The starting design is a nanobody directed at a DUF2726 domain-containing protein from Alphaproteobacteria.

Target sequence: MNKSETRVFAALERAVSEESPRWRVMAQVSLGEILASPNEEAYRAINSKRVDFLLIDEAGMPLHAIEYQGAGHHQGSAAARDAVKREALRRAEIGYIEVMPGDTPSELKGLITKLVAKQKNGSILPA

Starting nanobody: DVQLVESGGGLVQPGGSLRLSCAASESIFRNYLMAWYRQGPGEQRELVAVITSRGNTNYADSVKGRFTISRDNAKNMVYLLMSNLRPEDTAVYYCNRIRFGPWGQGTQVTVSS

This is the structural model for those sequences.
Amino acid sequence: MNKSETRVFAALERAVSEESPRWRVMAQVSLGEILASPNEEAYRAINSKRVDFLLIDEAGMPLHAIEYQGAGHHQGSAAARDAVKREALRRAEIGYIEVMPGDTPSELKGLITKLVAKQKNGSILPA
Amino acid sequence: DVQLVESGGGLVQPGGSLRLSCAASESIFRNYLMAWYRQGPGEQRELVAVITSRGNTNYADSVKGRFTISRDNAKNMVYLLMSNLRPEDTAVYYCNRIRFGPWGQGTQVTVSS
């Protein structure tokens, strides 16, 4: 992780510890670690893709993937790679959330509060 | 078809240590989040520790500083080193990959004076 991602990770851990202390935050998780694949070709296609952070519940179920979007992230082929991640996660019913360099610790805490409320109601973040 | 076999449990006094092992029949551990869970009598199964394929870890608050999860991907093994055991750690311990797969038989850990 770069320095900015490390700061976001620390803020997410603090937010989760305050708002949903039974959840866990994992860093640098490949999609192959959390998604099933029907064959080796499909596995290699998703295992090359990574999310910056993953929220898991107290039972170990993946809830939400969180991506830190740096200033140049949306250039070139990044949008196409993001689309594949979004669709794979959507089909697996795992949330896909983007956070930006300007998001404050208070805004990240507010995000976690929203996610906790939606999970308690049996829904994942609205599309 | 993957089989997971937990071992290393037993009866131990408070303050004691145990090392649990989890063996897989194939290279499942290289590519998945792996976790240890435990289930006490009449309780729901709870997550104890998680480890990524790259070795990043996370722990339940109740075991932080006392338990260590590790993995040896070349041997298809996941371990849980438990130190300073307490009576409330008494449970059947299971390993599993996050999200997928059937549960194994587990290994019983009993902490009693």
């Amino acid at each position: 992780m770069n320095k900015s991602e490390t700061r976001v990770f620390a803020a997410l851990e603090r937010a989760v510890s305050e708002e949903s202390p039974r959840w866990r935050v994992m860093a640098q998780v490949s999609l192959g670690e959390i998604l099933a694949s029907p064959n080796e070709e499909a596995y290699r296609a998703i295992n090359s893709k990574r999310v910056d952070f993953l929220l898991i519940d107290e039972a170990g179920m993946p809830l939400h993937a969180i991506e830190y979007q740096g200033a140049g992230h949306h250039q070139g082929s990044a949008a196409a790679r993001d689309a594949v991640k979004r669709e794979a996660l959507r089909r697996a019913e795992i949330g896909y959330i983007e956070v930006m360099p300007g998001d404050t610790p208070s805004e990240l805490k507010g995000l976690i509060t929203k996610l906790v409320a939606k999970q308690k109601n049996g829904s994942i973040l609205p599309a | 078809d993957v089989q997971l076999v937990e071992s290393g449990g037993g009866l131990v006094q408070p303050g004691g240590s145990l090392r649990l092992s989890c063996a897989a029949s194939e290279s499942i551990f290289r590519n998945y989040l792996m976790a240890w869970y435990r289930q006490g009598p009449g309780e729901q199964r709870e997550l104890v520790a998680v480890i990524t394929s790259r070795g990043n870890t996370n722990y339940a608050d109740s075991v932080k500083g006392r338990f260590t999860i590790s993995r040896d991907n070349a041997k298809n093994m996941v371990y849980l080193l438990m130190s300073n055991l307490r009576p409330e750690d008494t449970a059947v311990y299971y390993c599993n990959r996050i999200r997928f797969g059937p549960w194994g038989q587990g290994t019983q850990v009993t902490v009693s004076s």

Residues are numbered sequentially along each chain, not by an antibody scheme. Structures and outcomes alike are computer predictions, and none has been confirmed by experiment.

The nanobody sits with all three CDR loops against the target. In CDR1, N31 and L33 form backbone hydrogen bonds with the target's E33, and L33 also rests on the target's I34. CDR2 runs alongside the target strand from R24 to A27, while its S53 hydrogen-bonds to the target's E33. In CDR3, I98 and R99 lie against the target's P62, and F100 covers the target's I34 to A36. The nanobody's framework joins in, with Y37 and L47 meeting the target loop around A59.

What does G101->R do in the nanobody's CDR3? The glycine has no lasting contact with the target. The edit is predicted to improve binding, and this variant becomes the running best. The arginine finds no steady partner either. Nearby, the nanobody's R99 settles against the target's M61 and F100 leaves the target's L35 and A36, while in CDR2, N56 loses its hydrogen bond. Replacing a flexible glycine may reshape the loop, but the contacts do not explain the gain.

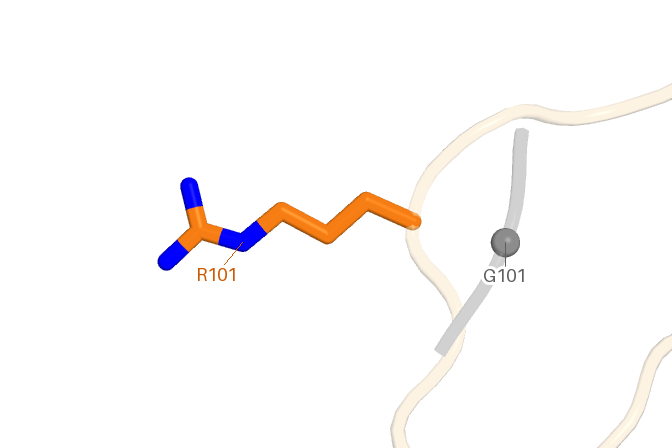
G101->R, with the old binder laid onto the new pose and no target residue close enough to draw; close-ups show the old side chain in gray, the new in orange and target residues in blue. In every panel, a dashed line is a polar contact in that particular model; the text counts only contacts that most of the models share.

How does the nanobody respond to I98->L, also in CDR3? In the running best, the isoleucine nestles against the target's I56, G60 and P62. Predicted affinity falls sharply. The variant has no reliable pose, so its contacts cannot be read. Leucine is as large and as hydrophobic as isoleucine but branches farther from the backbone, which suggests that shape matters here.

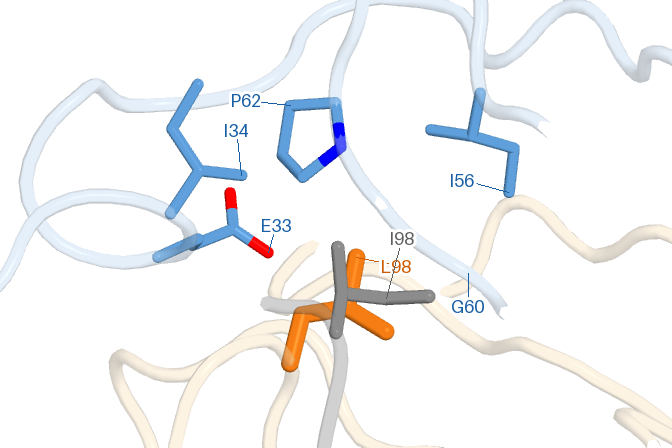
I98->L, shown with the target's E33, I34, I56, G60 and P62.

What about an aromatic ring at the same position, I98->Y? The edit again replaces the isoleucine lying on the target's I56, G60 and P62. It is predicted to destabilize the complex severely. The nanobody cannot be placed with confidence, and a plausible reading is that a broad ring with a polar tip fits this compact, nonpolar spot poorly.

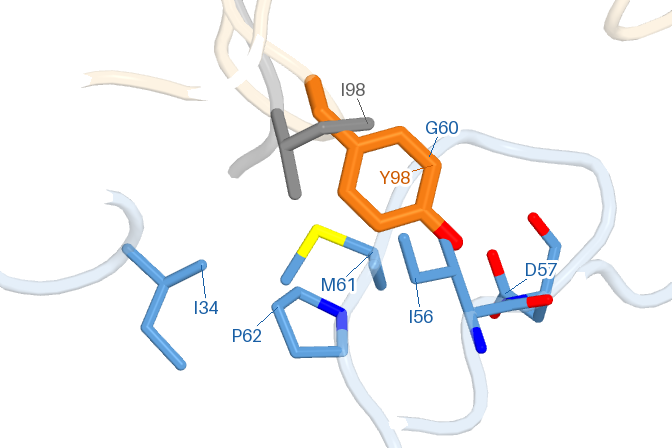
I98->Y, with the variant laid onto the earlier design's pose, near the target's I34, I56, D57, G60, M61 and P62.

What follows from N31->G in CDR1? The asparagine leans on the target's Y43. Predicted affinity rises, so the edit is kept alongside R101. The glycine only grazes the target's G32 and E33, but elsewhere the nanobody's V50 gains contact with the target's R24, and its D61 hydrogen-bonds to the target's S17. Shedding the side chain may free the loop and let the whole nanobody seat itself better.

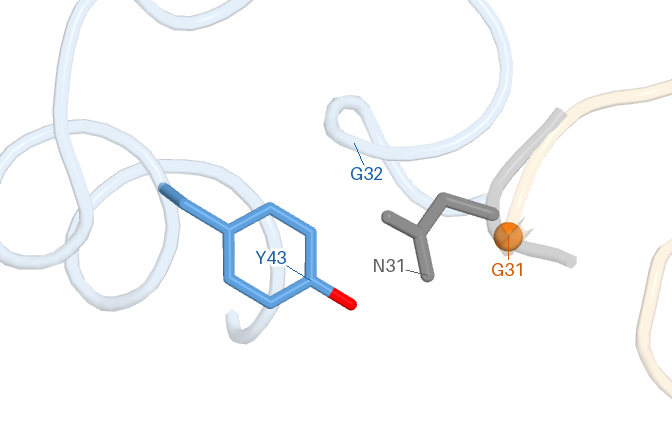
N31->G, shown with the target's G32 and Y43.

How does T52->G play out in CDR2? The threonine brushes the target's M26, A27, V29 and E33. This edit is predicted to stabilize the complex, and the running best now carries R101, G31 and G52. The glycine stays in faint contact with M26 and E33. A salt bridge appears between the nanobody's E46 and the target's R22, although the nanobody's N58 leaves the target's M26 and its R99 loses a hydrogen bond to the target's I34 backbone. The threonine probably takes up room without gripping anything.

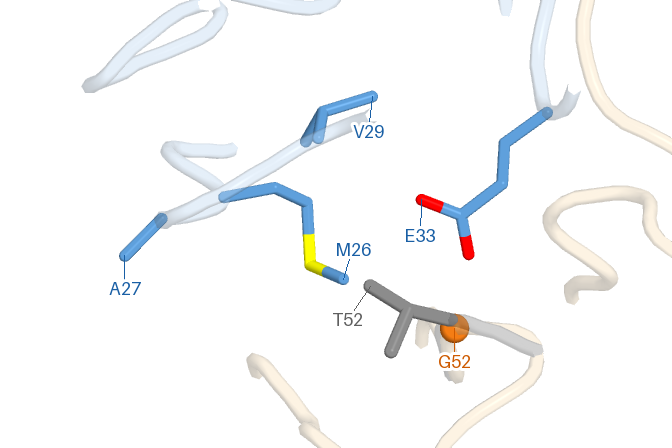
T52->G, shown with the target's M26, A27, V29 and E33.

What happens with Y32->D in CDR1? The tyrosine rests against the target's E33. The swap is predicted to impair binding and is dropped. Aspartate scarcely reaches the target's G32 and E33, and the nanobody's Y37, E46 and R99 each lose a contact. The likely cost is the missing ring surface, perhaps compounded by a negative charge beside a glutamate.

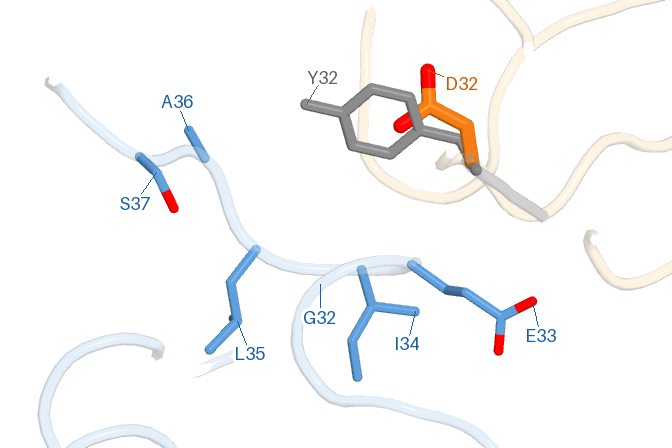
Y32->D, shown with the target's G32, E33, I34, L35, A36 and S37.

What is the effect of S53->G in CDR2? The serine sits against the target's E33 and hydrogen-bonds to it through both backbone and side chain. Predicted affinity is essentially unchanged, and the serine stays. Glycine preserves the backbone bond, and a salt bridge forms between the nanobody's R30 and the target's E40. Either the hydroxyl adds little or the new bridge makes up for it.

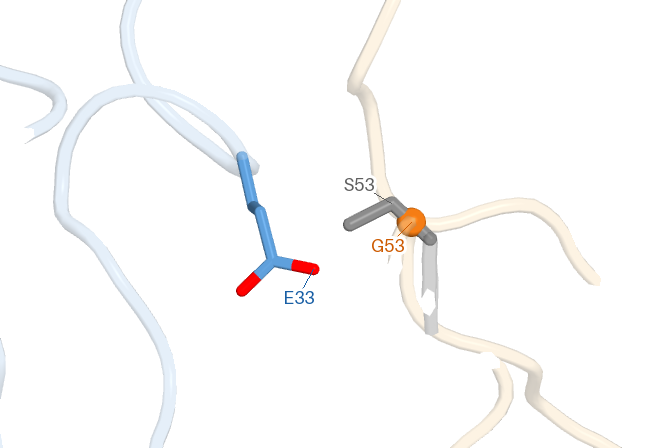
S53->G, shown with the target's E33.

Where does G52->L lead? This CDR2 glycine only skims the target's M26 and E33. Leucine is predicted to impair binding heavily. It presses on the target's M26, V29 and E33, and some contacts are gained elsewhere, but the nanobody's L33 no longer lies snugly on the target's E33 and I34, and its V50 leaves the target's R24. Together with the threonine result, this suggests a tight spot where bulk disturbs the neighbors' fit.

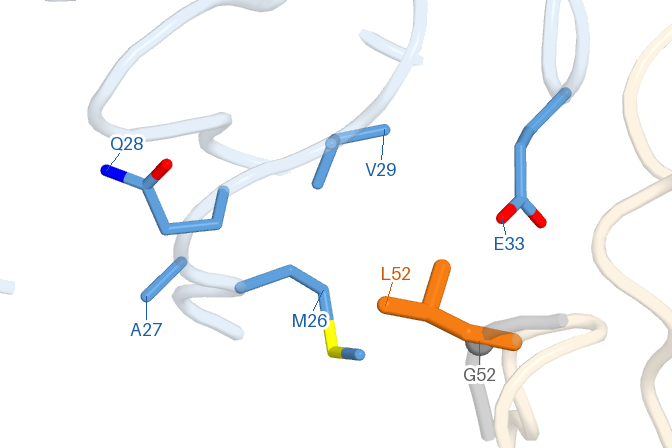
G52->L, shown with the target's M26, A27, Q28, V29 and E33.

What does R101->M do in CDR3? The arginine has no persistent partner on the target. The predicted stability of the complex holds about level, so arginine remains. Methionine has no such partner either, and the bridge from the nanobody's E46 to the target's R22 disappears. The earlier gain at this position therefore seems to owe more to replacing glycine than to adding a positive charge.

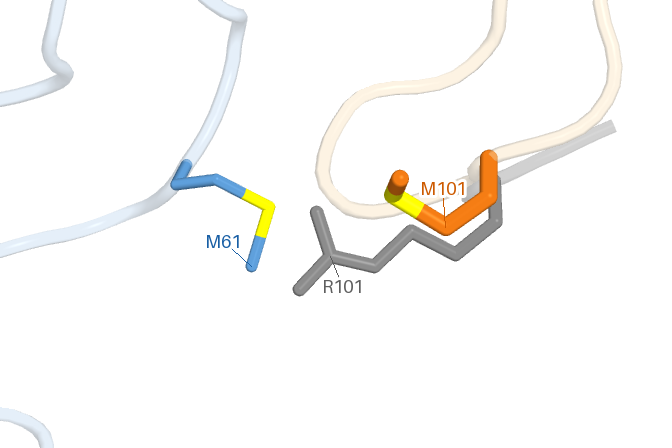
R101->M, shown with the target's M61.

How does a charged residue, I98->R, fare in CDR3? The isoleucine it replaces is tucked against the target's I56, G60 and P62. Predicted affinity drops steeply. No trustworthy pose emerges, though a long, charged side chain would be expected to sit badly on this nonpolar patch.

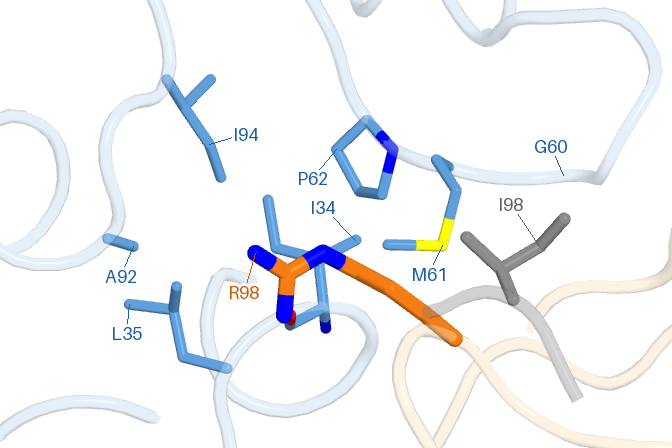
I98->R, shown with the target's I34, L35, G60, M61, P62, A92 and I94.

And L33->I in CDR1? The leucine lies on the target's E33 and I34 and shares a backbone hydrogen bond with that glutamate. The edit is predicted to leave binding much as it is, and is not adopted. Isoleucine keeps those contacts and also reaches the target's M26, while the nanobody's E46 and R99 each give up a contact. This site appears to accept either hydrophobic shape, unlike the nanobody's position 98.

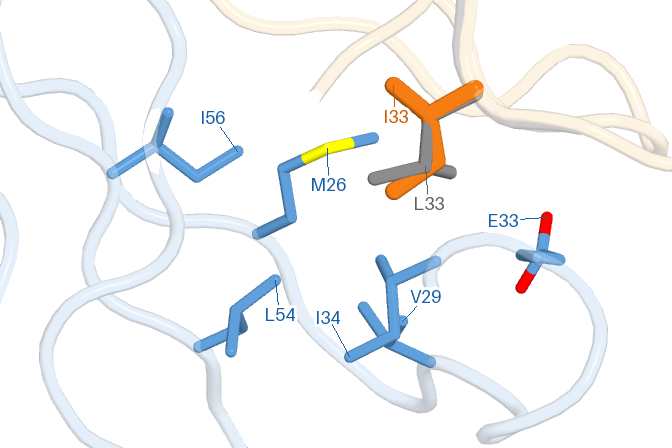
L33->I, shown with the target's M26, V29, E33, I34, L54 and I56.

What comes of G31->I in CDR1? The glycine makes only glancing contact with the target's G32 and E33. Predicted affinity falls, and the glycine is retained. Isoleucine leans on the target's Y43, as the original asparagine does, while the nanobody's L47 loses its backbone bond to the target's E58, and its E46 and R99 also lose contacts. Both side chains trail glycine, so reaching Y43 may come at the expense of the fit elsewhere.

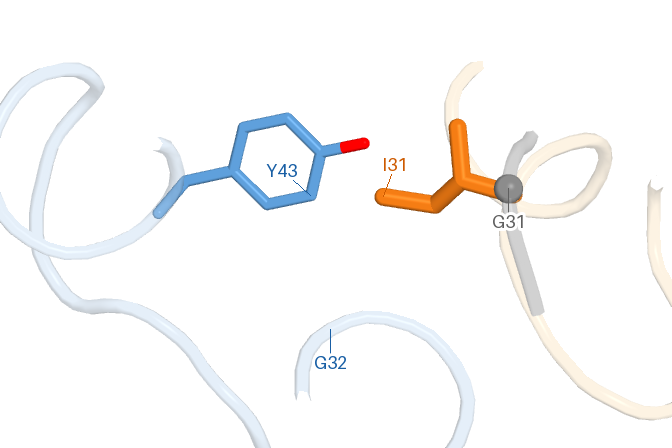
G31->I, shown with the target's G32 and Y43.

What changes with N56->D in CDR2? The asparagine hydrogen-bonds to the backbone of the target's A27. Predicted affinity hardly moves, leaving the running best in place. Aspartate gives up that bond and just brushes the target's M26 and A27, while the nanobody's R99 picks up the target's L35. The bond seems to be worth little.

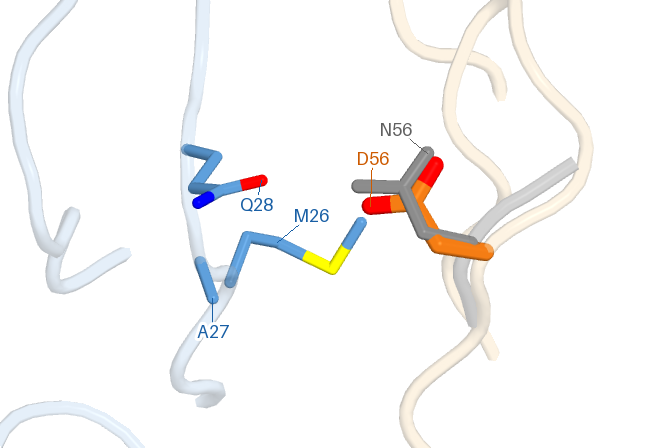
N56->D, shown with the target's M26, A27 and Q28.

How does a smaller side chain, I98->A, behave in CDR3? The isoleucine spans the target's I56, G60 and P62. Alanine is predicted to destabilize the complex greatly. It reaches only P62, and the nanobody's neighboring R99 loses both its backbone bond to the target's G60 and its contact with M61. Isoleucine probably fills the patch and holds R99 in position, a job for which the other residues tried have the wrong size or shape.

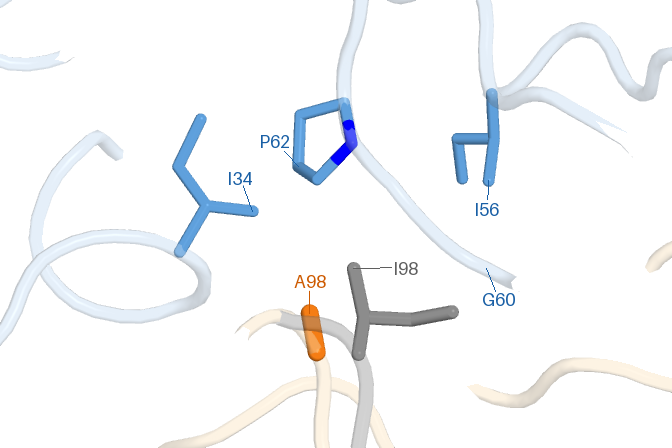
I98->A, shown with the target's I34, I56, G60 and P62.

What about N56->E in CDR2? The edit removes the asparagine that bonds to the target's A27 backbone. No real change in binding is predicted, and asparagine stays. The glutamate ends up near the like-charged E33 of the target, while the nanobody's R45 and R99 gain contacts with the target's R22 and L35, respectively. Any repulsion is apparently mild or offset.

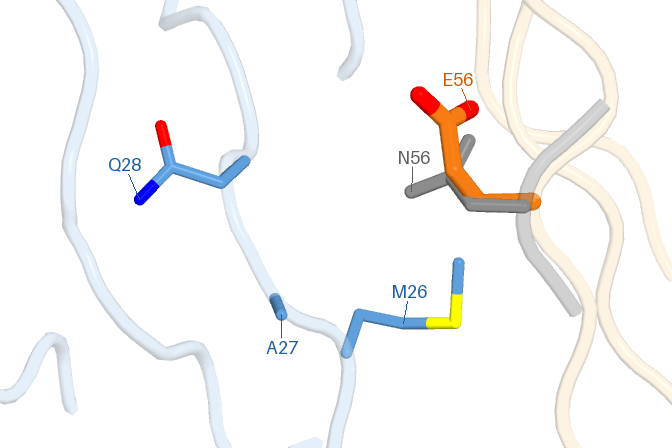
N56->E, shown with the target's M26, A27 and Q28.

What does R54->K do in CDR2? The arginine hydrogen-bonds to the backbone of the target's Q28 and lies near another positive charge, the target's R50. Predicted affinity stays about the same, so the edit is set aside. Lysine remains close to R50 but lacks the hydrogen bond, which suggests that the bond contributes little.

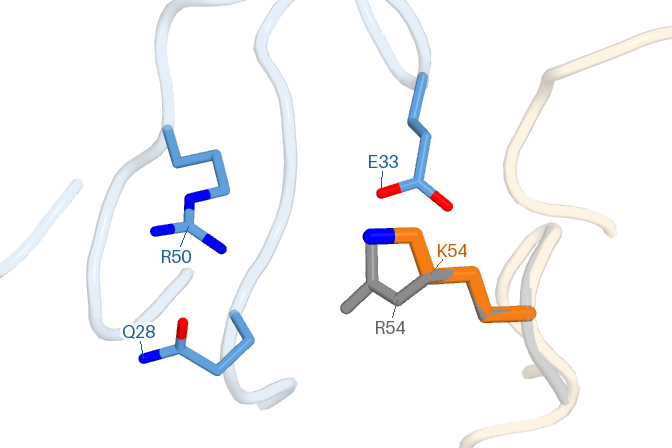
R54->K, shown with the target's Q28, E33 and R50.

How does the uncharged alternative, R54->Y, compare? It replaces the same arginine, bonded to the target's Q28 and close to its R50. The complex is predicted to be about as stable as before, and arginine is kept. Tyrosine touches the target's E33 and R50 only lightly, and the nanobody's R99 slips off the target's A92. Removing the like-charge pairing brings no net gain, so it is probably a minor burden.

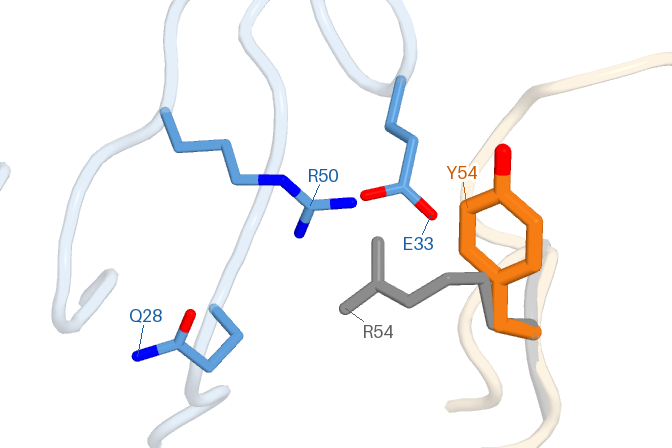
R54->Y, shown with the target's Q28, E33 and R50.

What happens with a hydrophobic side chain in CDR2, N56->M? The asparagine's contact is again its hydrogen bond to the target's A27 backbone. The edit is predicted to make little difference to binding and is not carried forward. Methionine merely grazes the target's M26 and A27, and the nanobody's E46 loses its salt bridge. With amide, acidic and hydrophobic residues faring alike, this position looks permissive.

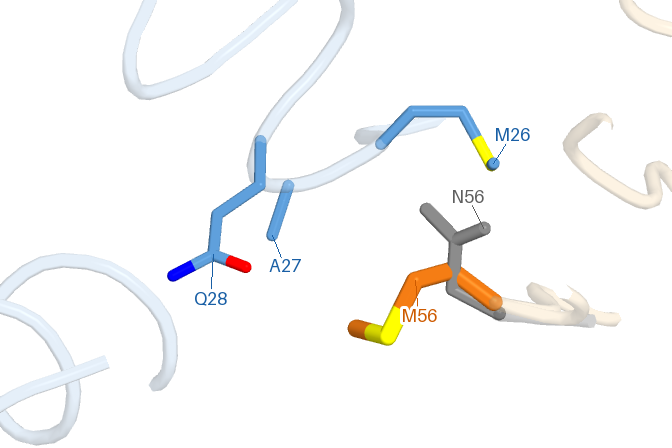
N56->M, shown with the target's M26, A27 and Q28.

The best design overall carries N31->G, T52->G and G101->R. It has a confidently modelled interface and far higher predicted affinity than the starting nanobody.

Final nanobody: DVQLVESGGGLVQPGGSLRLSCAASESIFRGYLMAWYRQGPGEQRELVAVIGSRGNTNYADSVKGRFTISRDNAKNMVYLLMSNLRPEDTAVYYCNRIRFRPWGQGTQVTVSS

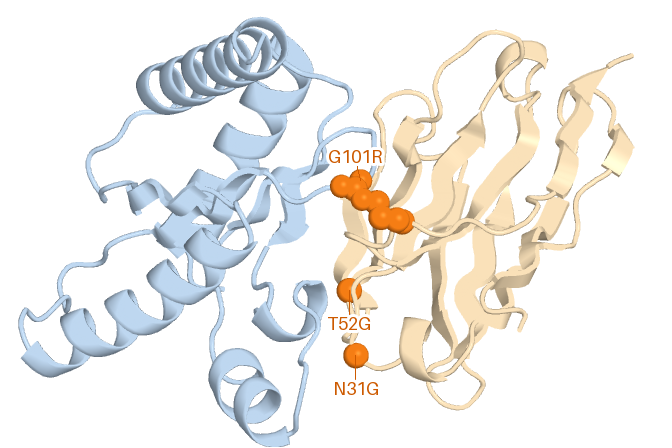
The whole final complex, with the target in pale blue, the nanobody in pale orange and the side chains that differ from the start as orange spheres.

What, then, does this target want from a binder? Above all, the predictions favor isoleucine at nanobody position 98, fitted to the target's I56, G60 and P62, with R99 beside it bonding to the target's backbone. Around the target's E33 and I34, they favor tyrosine over aspartate at nanobody position 32 and accept leucine or isoleucine at 33. Backbone hydrogen bonds run through the modelled interface, including those from CDR2 to the target's strand at V25 and A27.

The predictions also favor leaving room, with glycine at nanobody positions 31 and 52. At 101, arginine and methionine serve about equally, and positions 53, 54 and 56 tolerate the substitutions tried. The salt bridge to the target's R22 appears dispensable, since several variants lose it at no clear predicted cost. The things to avoid are replacing the nanobody's I98, even with leucine, putting an acid at its position 32, and adding bulk at 31 or 52, where more local contact goes with weaker predicted binding.